Minibinder interface with a putative Rheinheimera quinol monooxygenase

The target is a putative quinol monooxygenase from Rheinheimera, possibly one domain of the full protein.

Target sequence: MTKVYVTAELFVQPHCIEEAKLLLSHLATNSVLEDGCESYEILACTTDLNRLSTCELWSDSLAETAHWQTEHVKTTVELLQALLQQPAVVKKYSRVQNSVAAILL

Starting binder, 67 residues: SLIDIAIALANAIGALRAMLKNAGGEEAEEIEEQIEMLEEMLEETKERFKRAPEKEEKQSGSKRRNQ

Structure prediction before any mutation:
């Protein structure tokens, strides 16, 4: 099973930063308890105070898909939309197998 | 605030679902009924939040910029 790395970039309205952080804290606190969640970080950009990010690691795509069906995700996404300047940018990644040239040996 | 209420409801639903994993029979049915009730309350809270014209202001409408 291939691990899934996820980032979400959030562009928050200036008066909504604390509310956005509250929602993201709820999201992270519950997400780390999910089966297959290996990491769930909330990050604040140090040079753009209206920019928040998530950095997530899931054991496989099934775990990441199940994550989207949880109540904490549904609640956070639904309420967060009212706090953003633009839609969140969510990207999903698989790890590039570097330095493991021996895989084919 | 409405966000605080929504978060509390979401957490309660999550806790009940965790209990449901180990429940059976009538206990499971009662837990499912409680979840349904809380989900309705959560949806109402979310709808109130989305209809609010702006987030809460501690200065009671001090945002009368054009006055």
């Amino acid at each position: 099973m291939t691990k899934v790395y996820v980032t979400a970039e959030l562009f928050v309205q200036p008066h909504c930063i604390e509310e956005a952080k509250l929602l993201l804290s709820h999201l992270a606190t519950n997400s780390v308890l999910e089966d297959g969640c290996e990491s769930y970080e909330i990050l604040a950009c140090t040079t753009d105070l209206n920019r928040l990010s998530t950095c997530e690691l899931w054991s496989d795509s099934l775990a990441e898909t199940a994550h989207w069906q949880t109540e904490h995700v549904k609640t956070t996404v639904e309420l967060l939309q009212a706090l953003l300047q633009q839609p969140a940018v969510v990207k999903k990644y698989s790890r590039v197998q570097n330095s493991v040239a021996a895989i084919l040996l | 605030s409405l966000i605080d209420i929504a978060i509390a409801l979401a957490n309660a639903i999550g806790a009940l679902r965790a209990m449901l994993k180990n429940a059976g029979g009538e206990e499971a049915e009662e837990i499912e009924e409680q979840i349904e009730m809380l989900e309705e309350m959560l949806e109402e809270t979310k709808e109130r939040f989305k209809r609010a014209p702006e987030k809460e202001e501690k200065q009671s409408g001090s945002k009368r910029r054009n006055q």

The site is mostly helical. One side presents the target's Glu19, Leu22, Leu23, His26 and Asn30, and the other its Glu71, His72, Thr75, Glu78, Leu79, Ala82 and Leu83. The binder meets it with two helices. All structures and binding effects here are model predictions, and experiments might show otherwise.

Each candidate is built on the baseline, the best design so far, and compared with it. Swaps are always in the binder.

1. G14N replaces a first-helix glycine that has no steady target contact. With this swap, the binder is predicted to bind better. Asn14 hydrogen-bonds to the target's Asn30 and His72, so its amide probably helps by linking the two sides of the site. This becomes the baseline.

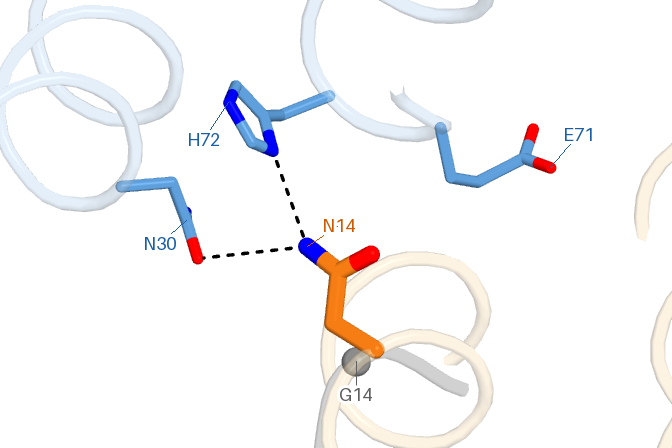
G14N with target Asn30, Glu71 and His72, showing the old residue in gray, the new one in orange and the target's residues in blue. Only one of the repeated predictions is pictured each time, with dashes for its possible hydrogen bonds; some don't hold up in repeat predictions, and the text doesn't count them.

2. I7E/I13K/N14Q/K46A changes four contacts. Ile7 lies against target Leu22 and His26, Ile13 against Glu71, and Asn14 bonds to Asn30 and His72. Lys46 runs along Thr75, Glu78 and Leu79, forming a salt bridge with Glu78. The variant is predicted to be strongly affinity-lowering. No reliable bound arrangement emerges, and no single swap can be blamed. The baseline stays.

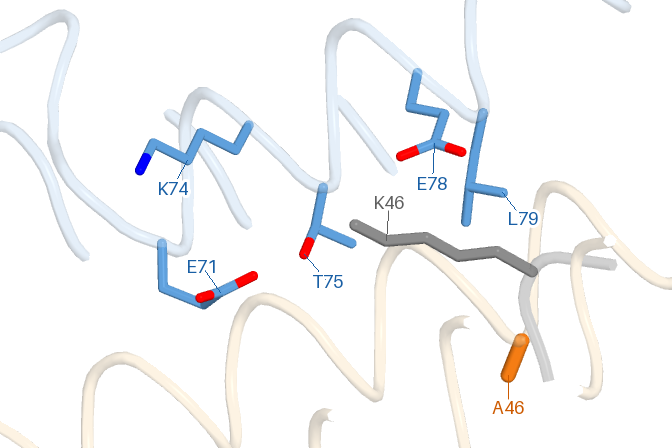
K46A laid onto the earlier pose, with target Thr75, Glu78 and Leu79.

3. A6F enlarges a first-helix alanine that only grazes target Thr75 and Leu79. Predicted affinity decreases sharply. The binder has no dependable placement, perhaps because this baseline cannot accommodate a ring there. The swap is dropped.

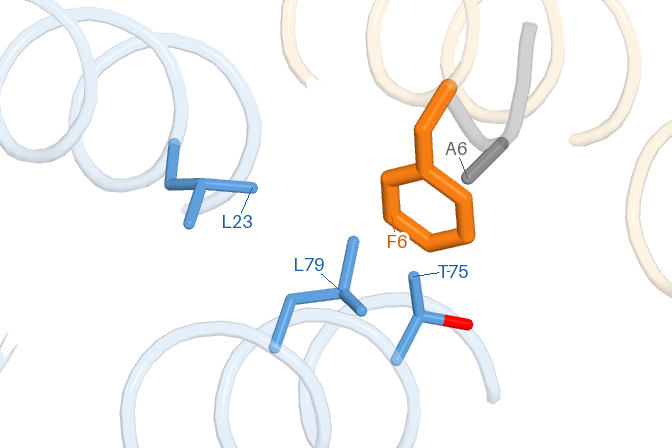
A6F with target Leu23, Thr75 and Leu79.

4. D4M/I7E/F49W/K50N alters both helices. Asp4 brushes target Leu22, Ile7 rests on Leu22 and His26, Phe49 on Leu79, and Lys50 pairs with Glu78. The set greatly weakens predicted binding and is discarded. The model cannot settle on a complex. A charge in place of nonpolar packing and the removal of a salt bridge are both plausible causes.

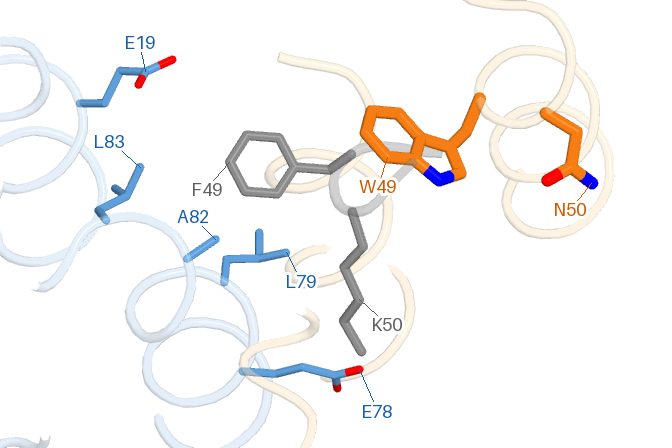
F49W/K50N laid onto the earlier pose, with target Glu78, Leu79, Ala82 and Leu83.

5. D4K/I7Q/L42N/K46R again changes Asp4, near target Leu22, and Ile7, on Leu22 and His26. It also replaces Leu42, on Glu71, and Lys46, on Thr75, Glu78 and Leu79. If these swaps are made, the binder is expected to bind far worse. Its position becomes uncertain. Two hydrophobic contacts turn polar at once, so this says little about arginine at 46 alone. The baseline stays.

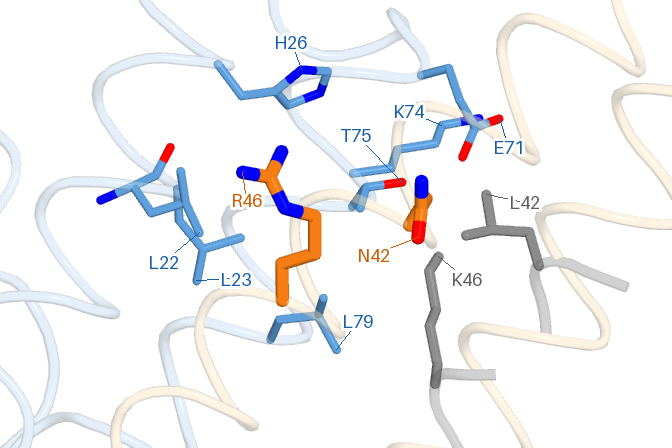
K46R/L42N laid onto the earlier pose, with target Glu71, Lys74, Thr75 and Leu79.

6. I7V removes one carbon from the side chain touching target Leu22 and His26. The model marks it as affinity-lowering, and it is not kept. Val7 reaches only His26, suggesting that it underfills the space. Other contacts rearrange: binder Asp4 gains a hydrogen bond to His26, while Asn14 loses its bond to Asn30 and Leu42 leaves Glu71.

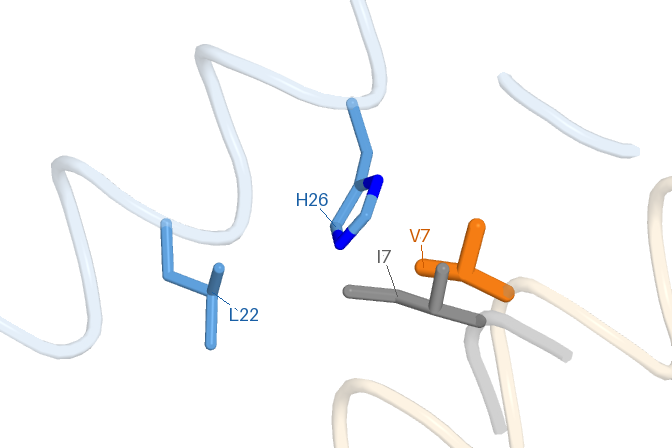
I7V with target Leu22 and His26.

7. A6L puts a branched side chain where alanine skims target Thr75 and Leu79. Computed affinity drops steeply, with no trustworthy binding geometry. As with phenylalanine, extra bulk here seems hard for the present baseline to absorb. Ala6 stays.

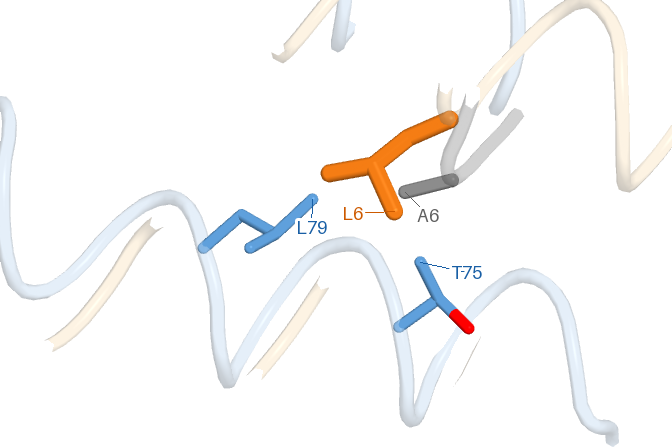
A6L with target Thr75 and Leu79.

8. K46H replaces the second-helix lysine that lies along target Thr75 and Leu79 and pairs with Glu78. It severely weakens modelled binding and is dropped. No convincing complex forms. Histidine is shorter and mostly uncharged, so it probably cannot supply lysine's combination of reach and charge.

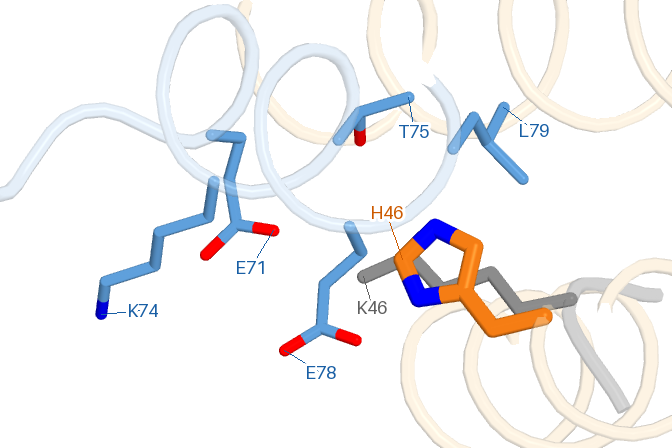
K46H with target Thr75, Glu78 and Leu79.

9. A10V adds two methyl groups to a first-helix alanine resting on target Thr75. With valine there, the binder is predicted to bind better. Val10 touches His26, Glu71 and His72 as well as Thr75, apparently filling a small gap between the target's helices. This becomes the baseline.

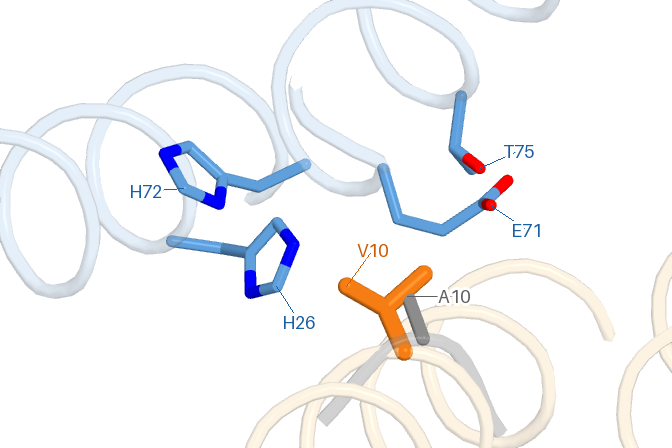
A10V with target His26, Glu71, His72 and Thr75.

10. F49N replaces a second-helix ring that now covers target Leu79, Ala82 and Leu83. The variant is predicted to be affinity-lowering. Asn49 retains only Leu79, the binder shifts, and its Lys46 loses contact with Leu79. A small polar amide is likely a poor cover for this hydrophobic patch. Phe49 stays.

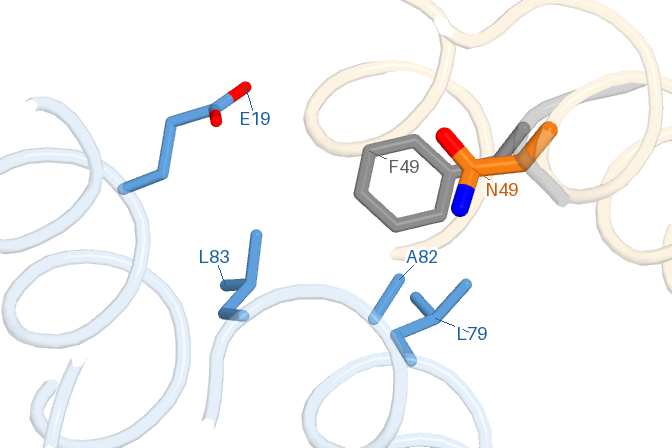
F49N with target Leu79, Ala82 and Leu83.

11. E39D shortens a second-helix acid close to the target's similarly charged Glu71. Predicted affinity is roughly maintained. Asp39 is still near Glu71, so any repulsion presumably persists. The baseline keeps Glu39.

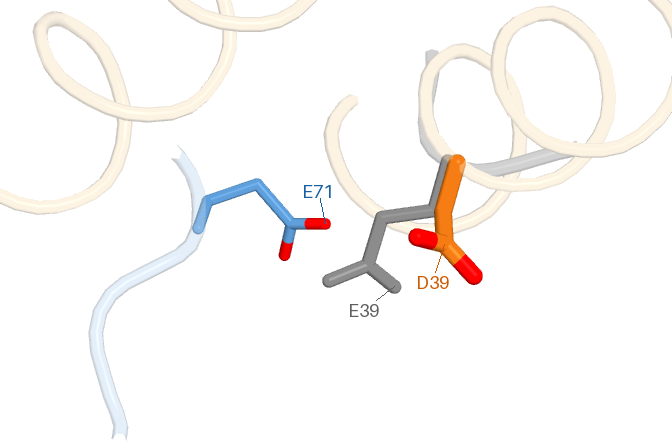
E39D with target Glu71.

12. I7F puts an aromatic ring in place of the isoleucine on target Leu22 and His26. The swap strengthens predicted binding. Phe7 gives up Leu22 but contacts Leu23, His26, His72 and Thr75, probably filling the groove more completely. Binder Asp4 gains a hydrogen bond to His26, while Asn14 loses the one to Asn30. This becomes the baseline.

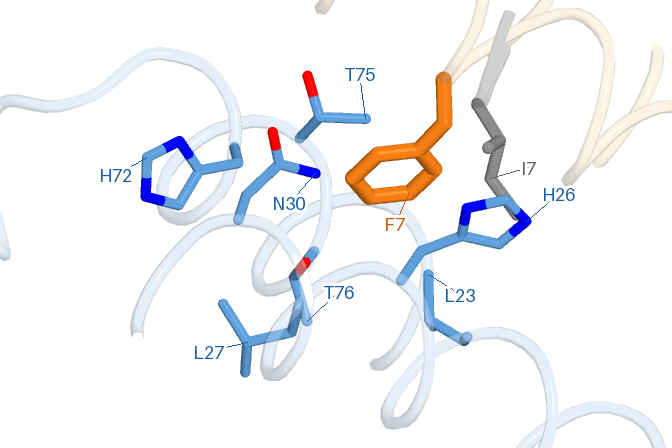
I7F with target Leu23, His26, His72 and Thr75.

13. D4E/E39Y/F49L/K50R changes Asp4, bonded to target His26; Glu39, near Glu71; Phe49, on Leu79 and Leu83; and Lys50, paired with Glu78. With these swaps, the binder is expected to bind far worse. Tyr39 rests on Glu71 and Arg50 keeps the salt bridge, but Glu4 loses the hydrogen bond and Leu49 reaches only Leu79. Those losses may matter, though none is isolated. The baseline stays.

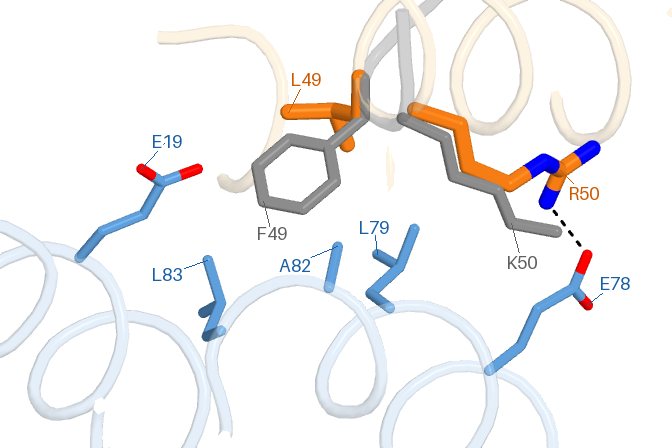
F49L/K50R with target Glu78, Leu79 and Leu83.

14. S60R replaces a serine late in the second helix that has no steady target contact. The model classes it as about affinity-preserving. Arg60 finds no lasting partner either, which likely explains the result. The swap is not kept.

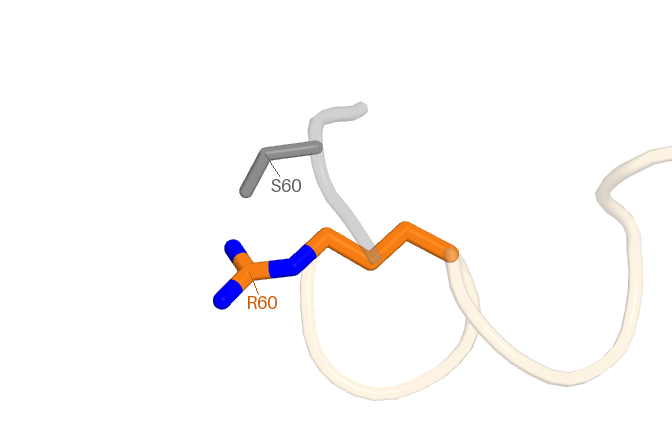
S60R with the old binder laid onto the new pose and no target residue close enough to draw.

15. E43R/R51A/P53K/S60R changes four second-helix residues. Glu43 sits near the like-charged target Glu78, while Arg51, Pro53 and Ser60 make no steady contact. Predicted affinity increases, and all four enter the baseline. Lys53 forms a salt bridge with target Glu19 and lies against Ala82 and Leu83, and Arg60 touches His15. Arg43 and Ala51 have no steady partners. The new lysine contacts, relief of repulsion and removal of a helix-disrupting proline could each contribute.

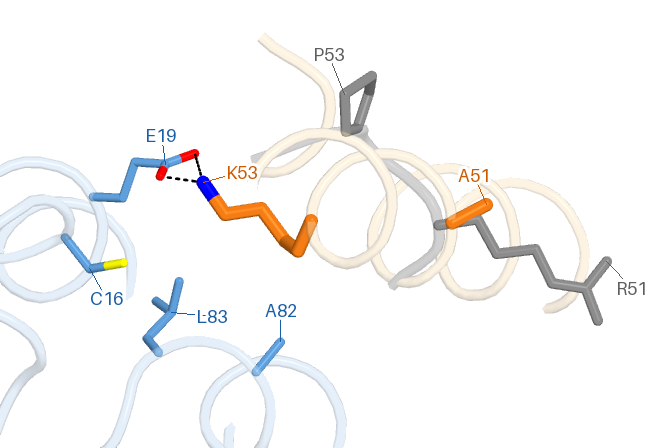
P53K/R51A with the old binder laid onto the new pose, beside target Cys16, Glu19, Ala82 and Leu83.

16. K46I substitutes a purely hydrophobic side chain for the lysine on target Thr75, Glu78 and Leu79. It greatly weakens computed binding. Ile46 touches the same residues, but the salt bridge to Glu78 is gone and the binder sits differently. Together with K46H, this suggests that packing cannot replace the positive charge. Lys46 stays.

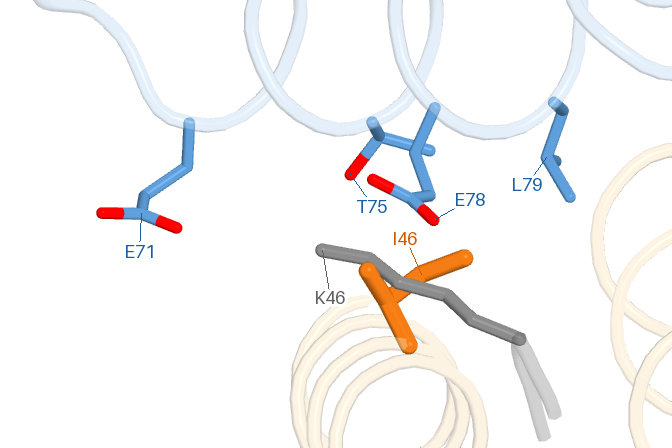
K46I with target Thr75, Glu78 and Leu79.

17. V10Y enlarges the valine nestled against target Glu71, His72 and Thr75. If tyrosine goes here, the binder is predicted to bind worse. Tyr10 loses Thr75, and three polar links disappear: binder Asn11 to Asn30, Asn14 to His72, and Arg17 to Glu71. The ring seems too large for a gap that valine fits. Val10 stays.

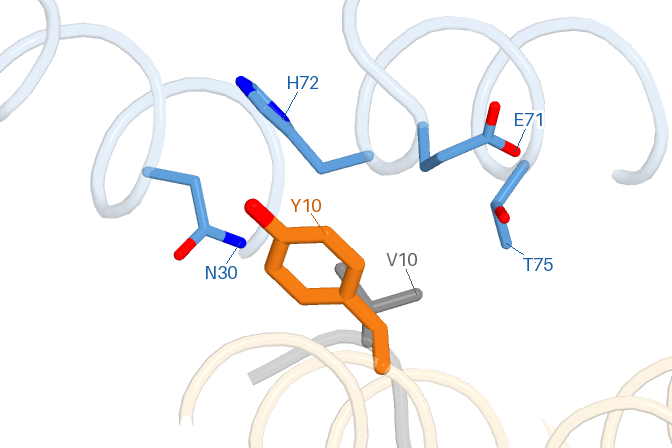
V10Y with target Asn30, Glu71, His72 and Thr75.

18. R60T shortens the arginine touching target His15. The variant is predicted to be essentially affinity-preserving. Thr60 has no steady contact, so the His15 interaction appears to add little. The baseline keeps Arg60.

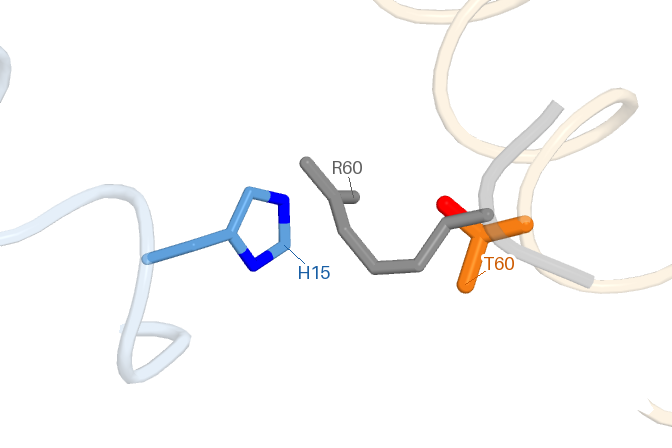
R60T with target His15.

19. A6L is tried on the current baseline, where Ala6 still only grazes target Thr75 and Leu79. Modelled affinity is about maintained. Leu6 settles against Leu79, while binder Lys46 loses that contact. The same swap was very costly in candidate 7, so its effect depends on the rest of the design, though the contacts do not show why. Ala6 stays.

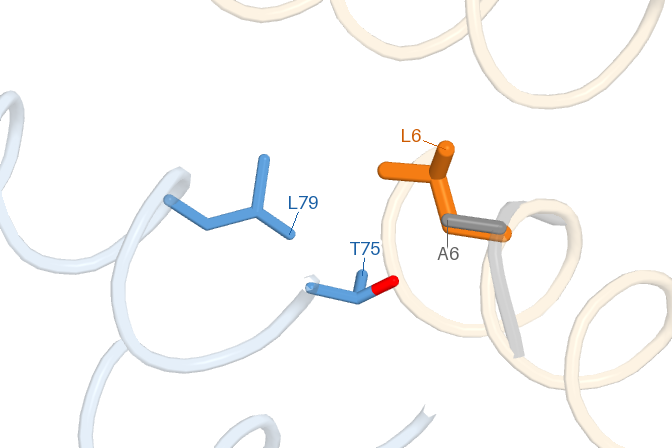
A6L with target Thr75 and Leu79.

The best design is candidate 15, which carries I7F/A10V/G14N/E43R/R51A/P53K/S60R relative to the start. It is predicted to bind far better than the starting binder, with a confidently modelled interface.

Final sequence: SLIDIAFALVNAINALRAMLKNAGGEEAEEIEEQIEMLEEMLRETKERFKAAKEKEEKQRGSKRRNQ

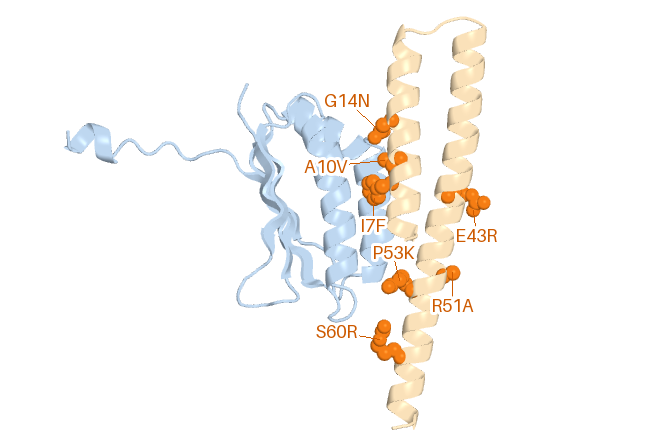
The final complex, with the target pale blue, the binder pale orange and side chains that differ from the start as orange spheres.

On the binder's first helix, the predictions favor nonpolar side chains sized to the groove around target His26, His72 and Thr75: phenylalanine at 7 and valine at 10. Asn14 adds a hydrogen bond to His72. Binder Ile3 covers target Leu22 and Leu23, and Asp4, Asn11 and Arg17 pair with His26, Asn30 and Glu71 respectively, though none of these four is tested alone.

On the second helix, they favor Lys46 against the target's Glu78 and a large hydrophobic residue, Phe49, over Leu79 and Leu83. Binder Lys50 and Lys53 also meet the target's acids, Glu78 and Glu19, but their individual worth is unresolved. Position 60 tolerates serine, arginine or threonine.

The predictions argue against removing the charge at 46, shrinking 7, placing tyrosine at 10 or making 49 small and polar. Extra bulk at 6 is at best neutral and can be very costly.